The target is 7,8-dihydroneopterin aldolase from Bacteroidota, a folate biosynthesis enzyme, and the sequence used may cover only one domain. The site comprises its N-terminal strand and a nearby stretch of loop and helix.

Target sequence: MLTVHLEDLVFHAHHGVYSGESAVGNSFQVSLSVSYDEENIKLNDLQNVINYEELYNIVKKRMAIPMPLLEEVAESIIRKIRHEYAKIKKVSITILKLNAPIEGIHGKVGITLTKKFD

Starting nanobody (VHH) sequence: QVQLQESGGGLVQPGGSLRLSCIASGRTDGILIGGWFRQVPGKERTFVSGIRIYVPVRYYVNSVKGRFTISRDRAKNTVYLQMNSLKPEDTAVYYCAAWVEVPDQVYWGQGTQVTVSS

Computed backbone of the complex, before any changes:
Amino acid sequence: MLTVHLEDLVFHAHHGVYSGESAVGNSFQVSLSVSYDEENIKLNDLQNVINYEELYNIVKKRMAIPMPLLEEVAESIIRKIRHEYAKIKKVSITILKLNAPIEGIHGKVGITLTKKFD
Amino acid sequence: QVQLQESGGGLVQPGGSLRLSCIASGRTDGILIGGWFRQVPGKERTFVSGIRIYVPVRYYVNSVKGRFTISRDRAKNTVYLQMNSLKPEDTAVYYCAAWVEVPDQVYWGQGTQVTVSS
Repeated sequence: MLTVHLEDLVFHAHHGVYSGESAVGNSFQVSLSVSYDEENIKLNDLQNVINYEELYNIVKKRMAIPMPLLEEVAESIIRKIRHEYAKIKKVSITILKLNAPIEGIHGKVGITLTKKFD
Repeated sequence: QVQLQESGGGLVQPGGSLRLSCIASGRTDGILIGGWFRQVPGKERTFVSGIRIYVPVRYYVNSVKGRFTISRDRAKNTVYLQMNSLKPEDTAVYYCAAWVEVPDQVYWGQGTQVTVSS
């Protein structure tokens, strides 16, 4: 089983349930991992097995569509990846809000969603 | 022409750690993927991990995921493999590899022995 990681992608997006947050937007950090069965892996063939540019484009397009809940964004991304790549065994996505204005919280706040497919 | 030189192999006890380094020289600006393969006597050389040089994309086989971390330092033309929680089954000769897209060529290092035994 081979896992591809797209790590620490940064987007400016307008997700959130309320008001100034969704209107001004925030910086979000997205990390994605996709796992599938593959044997006889060659360096010059990795892009043909799973095209990281296609994965990036799926994330980019969904992050550009404002949603109230990050869980909905994550589920939509996983669903689209599964639709495009039927051989996938597992997808994990982490979406973090980099500057969440929550009293008493410093650092990154967000969610991780993981789905397995058999 | 690209030349690769591995270092950092050795003898280590189970549960121990090693850090492999691979320094690239020559015409290195065309390298798009750096990676590590390993070979056990009597078996074919197999992929371990890979990293894209210009985008935040990494690859791991399942047997090393969570234990091995691939990284790179572009300024030093060096790719690293941090190997933690080593097991006897990790015993192999580890080869550095680099892929240049034009003219679609994979270059190899000479190999470094990693031995994990109690």

Numbering is sequential along each chain rather than by an antibody scheme. All structures and binding effects are computed, and however plausible, none has been measured. Each variant is compared with the parent, the best design up to that point, and every replacement is in the binder.

Arg52→Phe changes a CDR2 residue that rests against target Tyr52. Relative to the parent, the predicted association is greatly weakened. The variant cannot be placed reliably, so its contacts are unknown, but a rigid ring may fit poorly here.

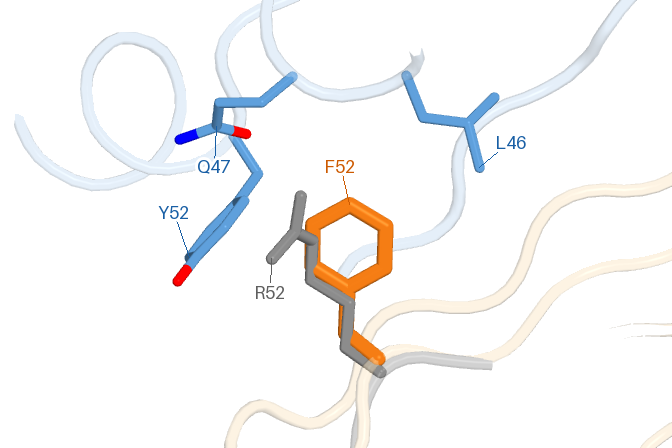
Arg52→Phe laid onto the parent's pose near target Leu46, Gln47 and Tyr52, with the old side chain gray, the new one orange and target residues blue. These views use one predicted model apiece and draw its polar contacts as dashes; a bond that most other predictions lack is treated as absent in the text.

Trp99→Tyr and Asp104→Thr both lie in CDR3, where Trp99 contacts target Leu43 and Asn44, and Asp104 hydrogen-bonds to Asn44. In this variant, the predicted interaction is roughly preserved. Tyr99 keeps both contacts, Thr104 makes no stable one, and binder Val106 loses touch with Asn44. The hydrogen bond thus appears dispensable in this pairing, though the parent is retained.

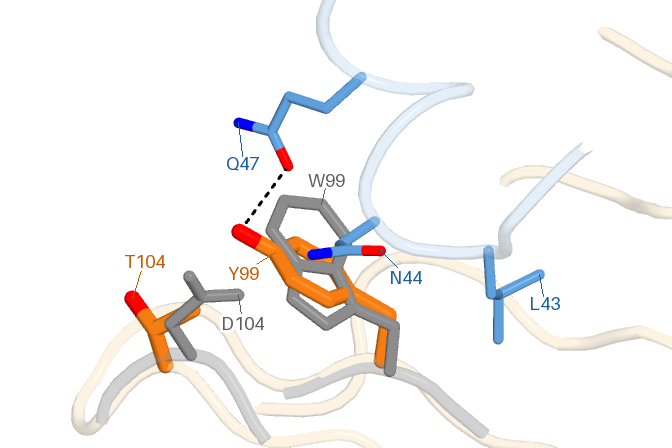
Trp99→Tyr and Asp104→Thr with target Leu43, Asn44 and Gln47.

Arg52→Gln and Tyr59→Lys alter two CDR2 residues, the first touching target Tyr52 and the second target Val4 and Leu46. The variant is predicted to be strongly affinity-lowering. No dependable binding mode emerges. Placing a charge against a hydrophobic patch is a plausible cause, but the two effects cannot be separated.

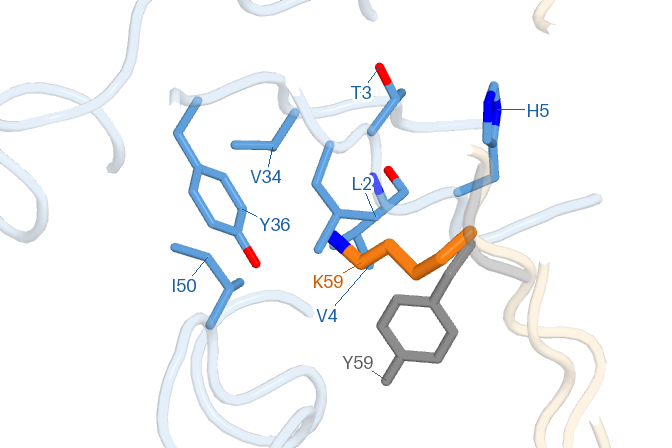
Tyr59→Lys laid onto the parent's pose near target Leu2, Val4 and Tyr36.

Ile33→Tyr enlarges a CDR1 residue lying against target Leu43 and Leu46, while Asp104→Glu lengthens the hydrogen-bond partner of target Asn44. With both in place, the binder is expected to bind far more loosely. Its position is unresolved, and either larger side chain could be responsible.

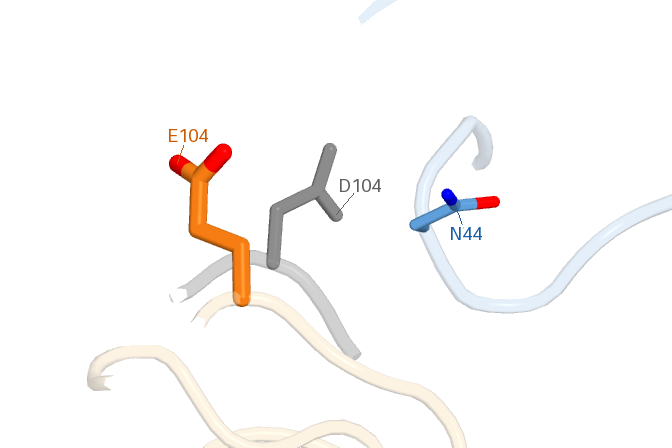
Asp104→Glu laid onto the parent's pose beside target Asn44.

Gly35→Leu in CDR1 and Val106→Phe in CDR3 add bulk where the glycine grazes target Leu43 and the valine contacts target Asn44. The prediction flags this pair as looser than the parent. The binder docks differently, with Leu35 on target Val24 and Phe106 on target Ser19 and Gly20, suggesting that the original arrangement cannot accommodate the combined bulk.

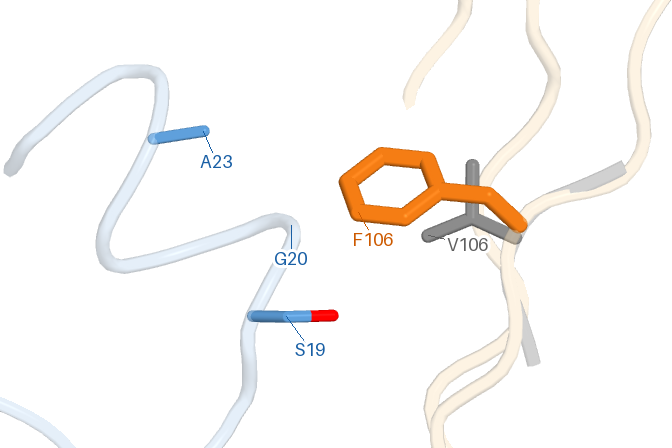
Val106→Phe with target Ser19, Gly20 and Ala23, the parent laid onto the new pose.

Arg52→Lys keeps the positive charge beside target Tyr52, and Tyr59→Phe removes the hydroxyl from the ring on target Val4 and Leu46. In this model, they leave the binder worse at binding. Phe59 keeps those contacts and adds target Leu2 and Val49, and binder Ile33 reaches target Gln47, but Lys52 only brushes Tyr52 and its neighbors. Looser packing at binder position 52 may be the cost, although the lost hydroxyl could also matter.

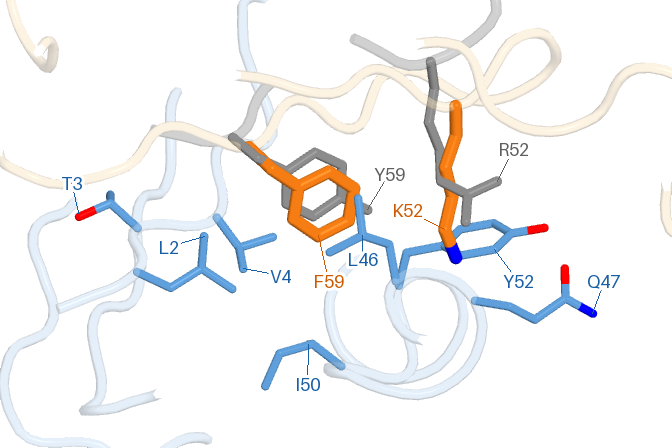
Tyr59→Phe and Arg52→Lys with target residues including Leu2, Val4, Leu46 and Tyr52.

Val55→Ala trims another CDR2 residue that touches target Tyr52. Relative to the parent, it strengthens the predicted association, and the variant becomes the new parent. Ala55 still touches the tyrosine. The contacts do not explain the gain, though a smaller side chain may let the loop settle more easily.

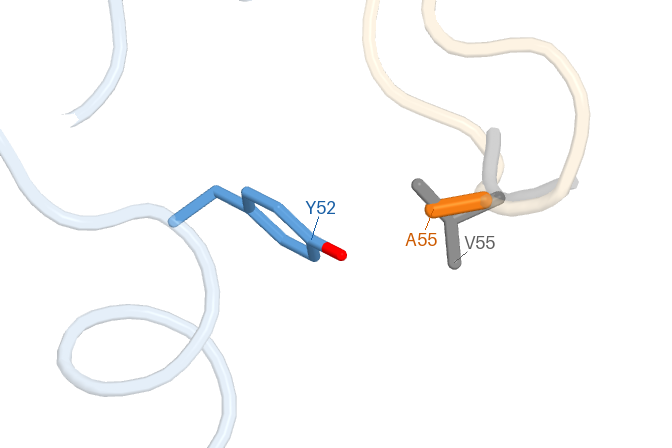
Val55→Ala beside target Tyr52.

Glu101→Lys and Asp104→Asn remove two negative charges from CDR3. In the current parent, Glu101 has no stable target contact and Asp104 only skims target Asn44. The modelled interaction is strengthened, and both replacements are carried forward. Contacts at the two positions are unchanged. A more positive loop may suit the nearby acidic target residue Asp45, but this is an inference, and neither replacement can be credited alone.

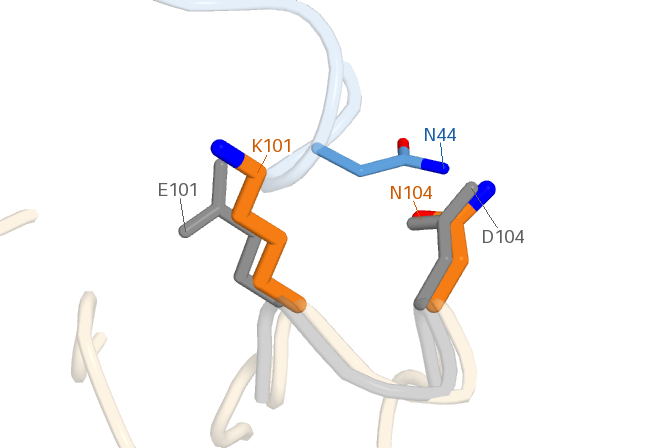
Asp104→Asn and Glu101→Lys with target Asn44.

Asn104→Glu puts a longer, acidic side chain where the asparagine lightly touches target Asn44. It is predicted to lower affinity sharply. Glu104 touches Asn44 just as lightly, while binder Trp99 gains target Gln47 and binder Val106 loses target Leu43. Since the shorter aspartate served in earlier parents, length together with charge may be what unsettles the loop.

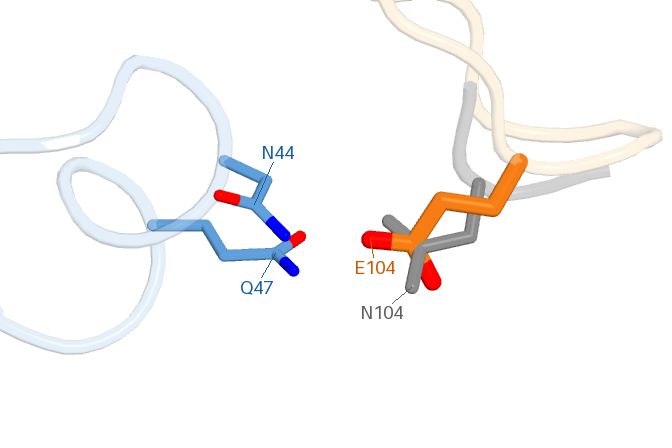
Asn104→Glu with target Asn44 and Gln47.

Arg52→Ser and Asn104→Gly shrink the residue on target Tyr52 and the one at the edge of target Asn44. The resulting binder is expected to hold the target much more loosely. Ser52 merely grazes target Gln47, and Gly104 has no lasting contact. Binder Ile33 gains Gln47, and binder Pro56 meets target Leu9 but loses its backbone hydrogen bond to target Glu7, suggesting that CDR2 has slipped.

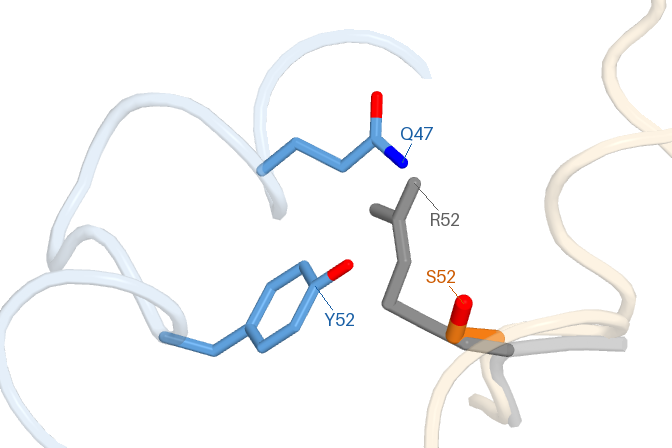
Arg52→Ser with target Gln47 and Tyr52.

Ile33→Lys introduces a charge against target Leu43 and Leu46. The prediction marks it as much looser than the parent. Lys33 still contacts Leu43 and hydrogen-bonds to its backbone, and binder Pro56 gains target Leu9, but the Leu46 contact disappears. One polar bond probably cannot repay the loss of a compact hydrophobic fit between two leucines.

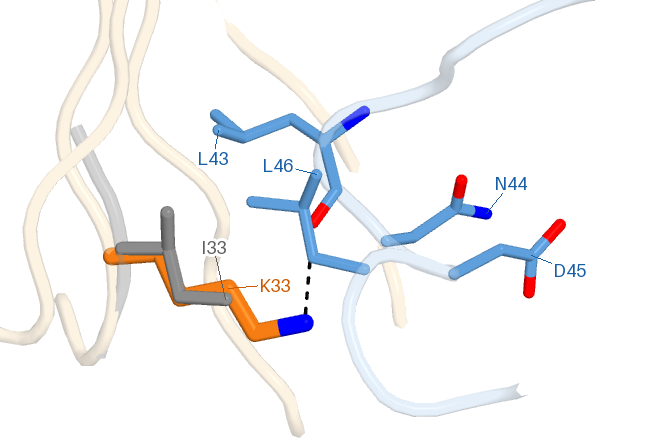
Ile33→Lys with target Leu43, Asn44, Asp45 and Leu46.

Arg52→Leu makes the neighbor of target Tyr52 hydrophobic, and Trp99→Phe reduces the ring on target Leu43 and Asn44. In this model, the binder appears far worse at binding. Yet Leu52 contacts both Tyr52 and target Gln47, and Phe99 keeps the tryptophan's partners, so the contacts do not account for the loss.

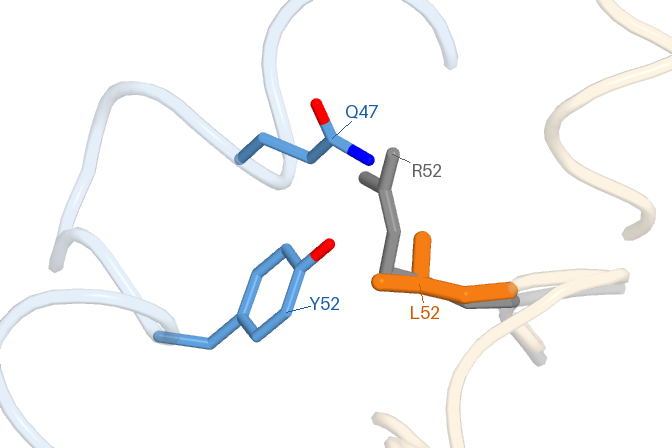
Arg52→Leu with target Gln47 and Tyr52.

Pro56→Ile replaces the CDR2 residue whose backbone hydrogen-bonds to that of target Glu7. Relative to the parent, the computed association is greatly weakened, and no trustworthy arrangement is found. The proline ring probably holds the loop in a shape suited to pairing with the target strand.

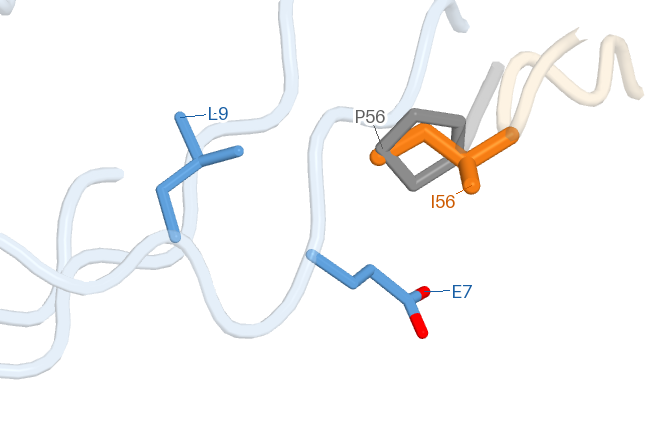
Pro56→Ile laid onto the parent's pose near target Glu7 and Leu9.

Gly34→Ala adds a methyl group to a CDR1 residue in marginal contact with target Leu43. The predicted interaction is essentially preserved, and the parent stands. Ala34 makes no persistent target contact, consistent with a position that contributes little directly.

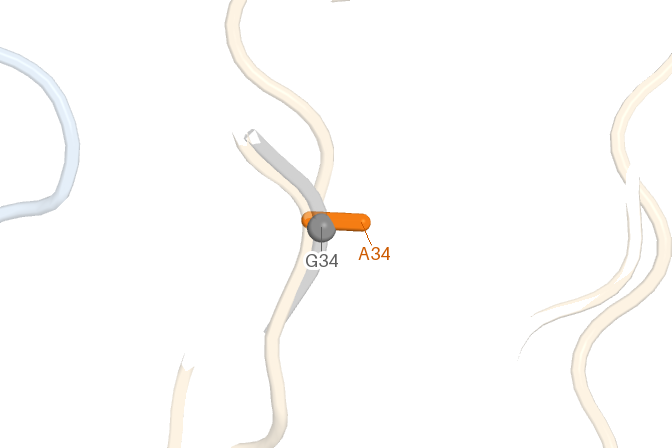
Gly34→Ala, with no target residue close enough to be drawn.

Arg58→Gly changes a CDR2 residue that forms a backbone hydrogen bond with target His5 and a salt bridge with target Glu7. It accompanies Asn104→Gln, at the fringe of target Asn44. The pair is predicted to be strongly affinity-lowering, and the complex is left undefined. Glycine removes the salt bridge and may loosen the strand, but the longer side chain at binder position 104 could also contribute.

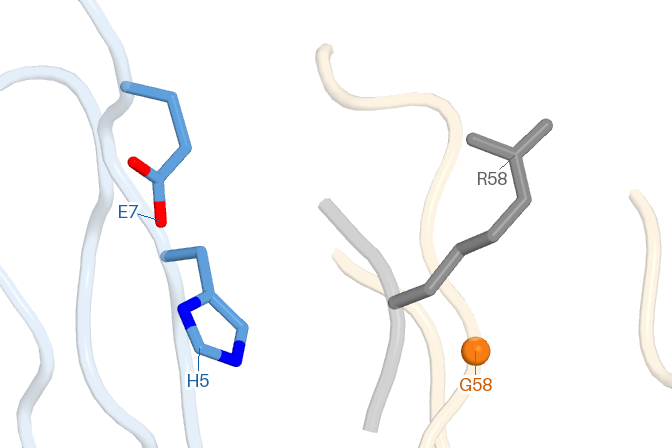
Arg58→Gly laid onto the parent's pose near target His5 and Glu7.

Arg52→Val sets a short, branched side chain against target Tyr52, while Pro103→Ile changes a CDR3 residue without stable target contact. With both, the binder is predicted to bind more tightly, and this variant becomes the parent. Val52 keeps the Tyr52 contact as binder Ala55 loses it. Ile103 remains clear of the target, but binder Lys101 now hydrogen-bonds to target Gln47. Valine may fit more neatly than the other replacements at its position, or removing the proline may reposition CDR3; neither is tested alone.

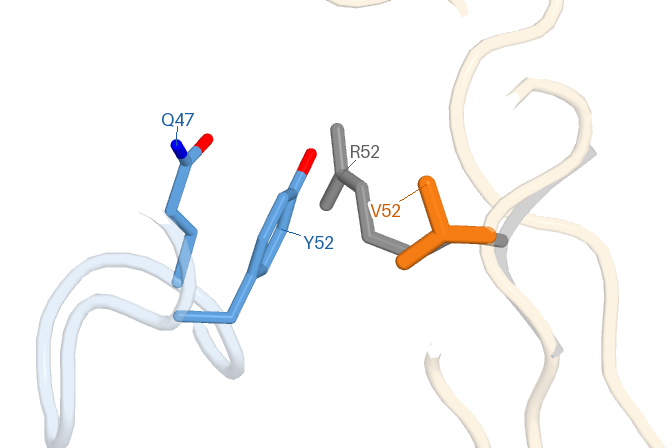
Arg52→Val with target Gln47 and Tyr52.

This variant is the best overall, carrying Arg52→Val, Val55→Ala, Glu101→Lys, Pro103→Ile and Asp104→Asn. Its interface is modelled with confidence, and its predicted binding is far better than that of the starting design.

Final sequence: QVQLQESGGGLVQPGGSLRLSCIASGRTDGILIGGWFRQVPGKERTFVSGIVIYAPVRYYVNSVKGRFTISRDRAKNTVYLQMNSLKPEDTAVYYCAAWVKVINQVYWGQGTQVTVSS

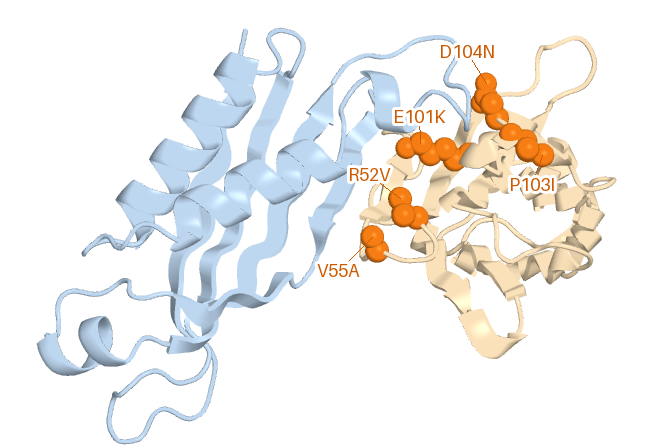
The final complex, with the target pale blue, the binder pale orange and side chains that differ from the start as orange spheres.

The predictions favor a binder that pairs with the target's N-terminal strand and covers the adjoining hydrophobic surface. Binder Pro56, Arg58, Tyr60 and Asn62 form backbone hydrogen bonds with target Glu7, His5, Thr3 and Met1, respectively. Nonpolar and aromatic side chains supply the cover: binder Ile33, Phe37, Phe47, Tyr59, Trp99 and Val106 gather around target Leu2, Leu43 and Leu46, while binder Val52 and Val57 meet target Tyr52. A small residue is preferred at binder position 55. In CDR3, the favored combination is less acidic, with Lys101 and Asn104 hydrogen-bonding to target Gln47 and Asn44.

The predictions argue against lysine at binder position 33, phenylalanine at 52, isoleucine in place of Pro56 and glutamate at 104. On the weaker evidence of paired replacements, they also disfavor lysine at 59, glycine at 58 and added bulk at 33, 35 and 106.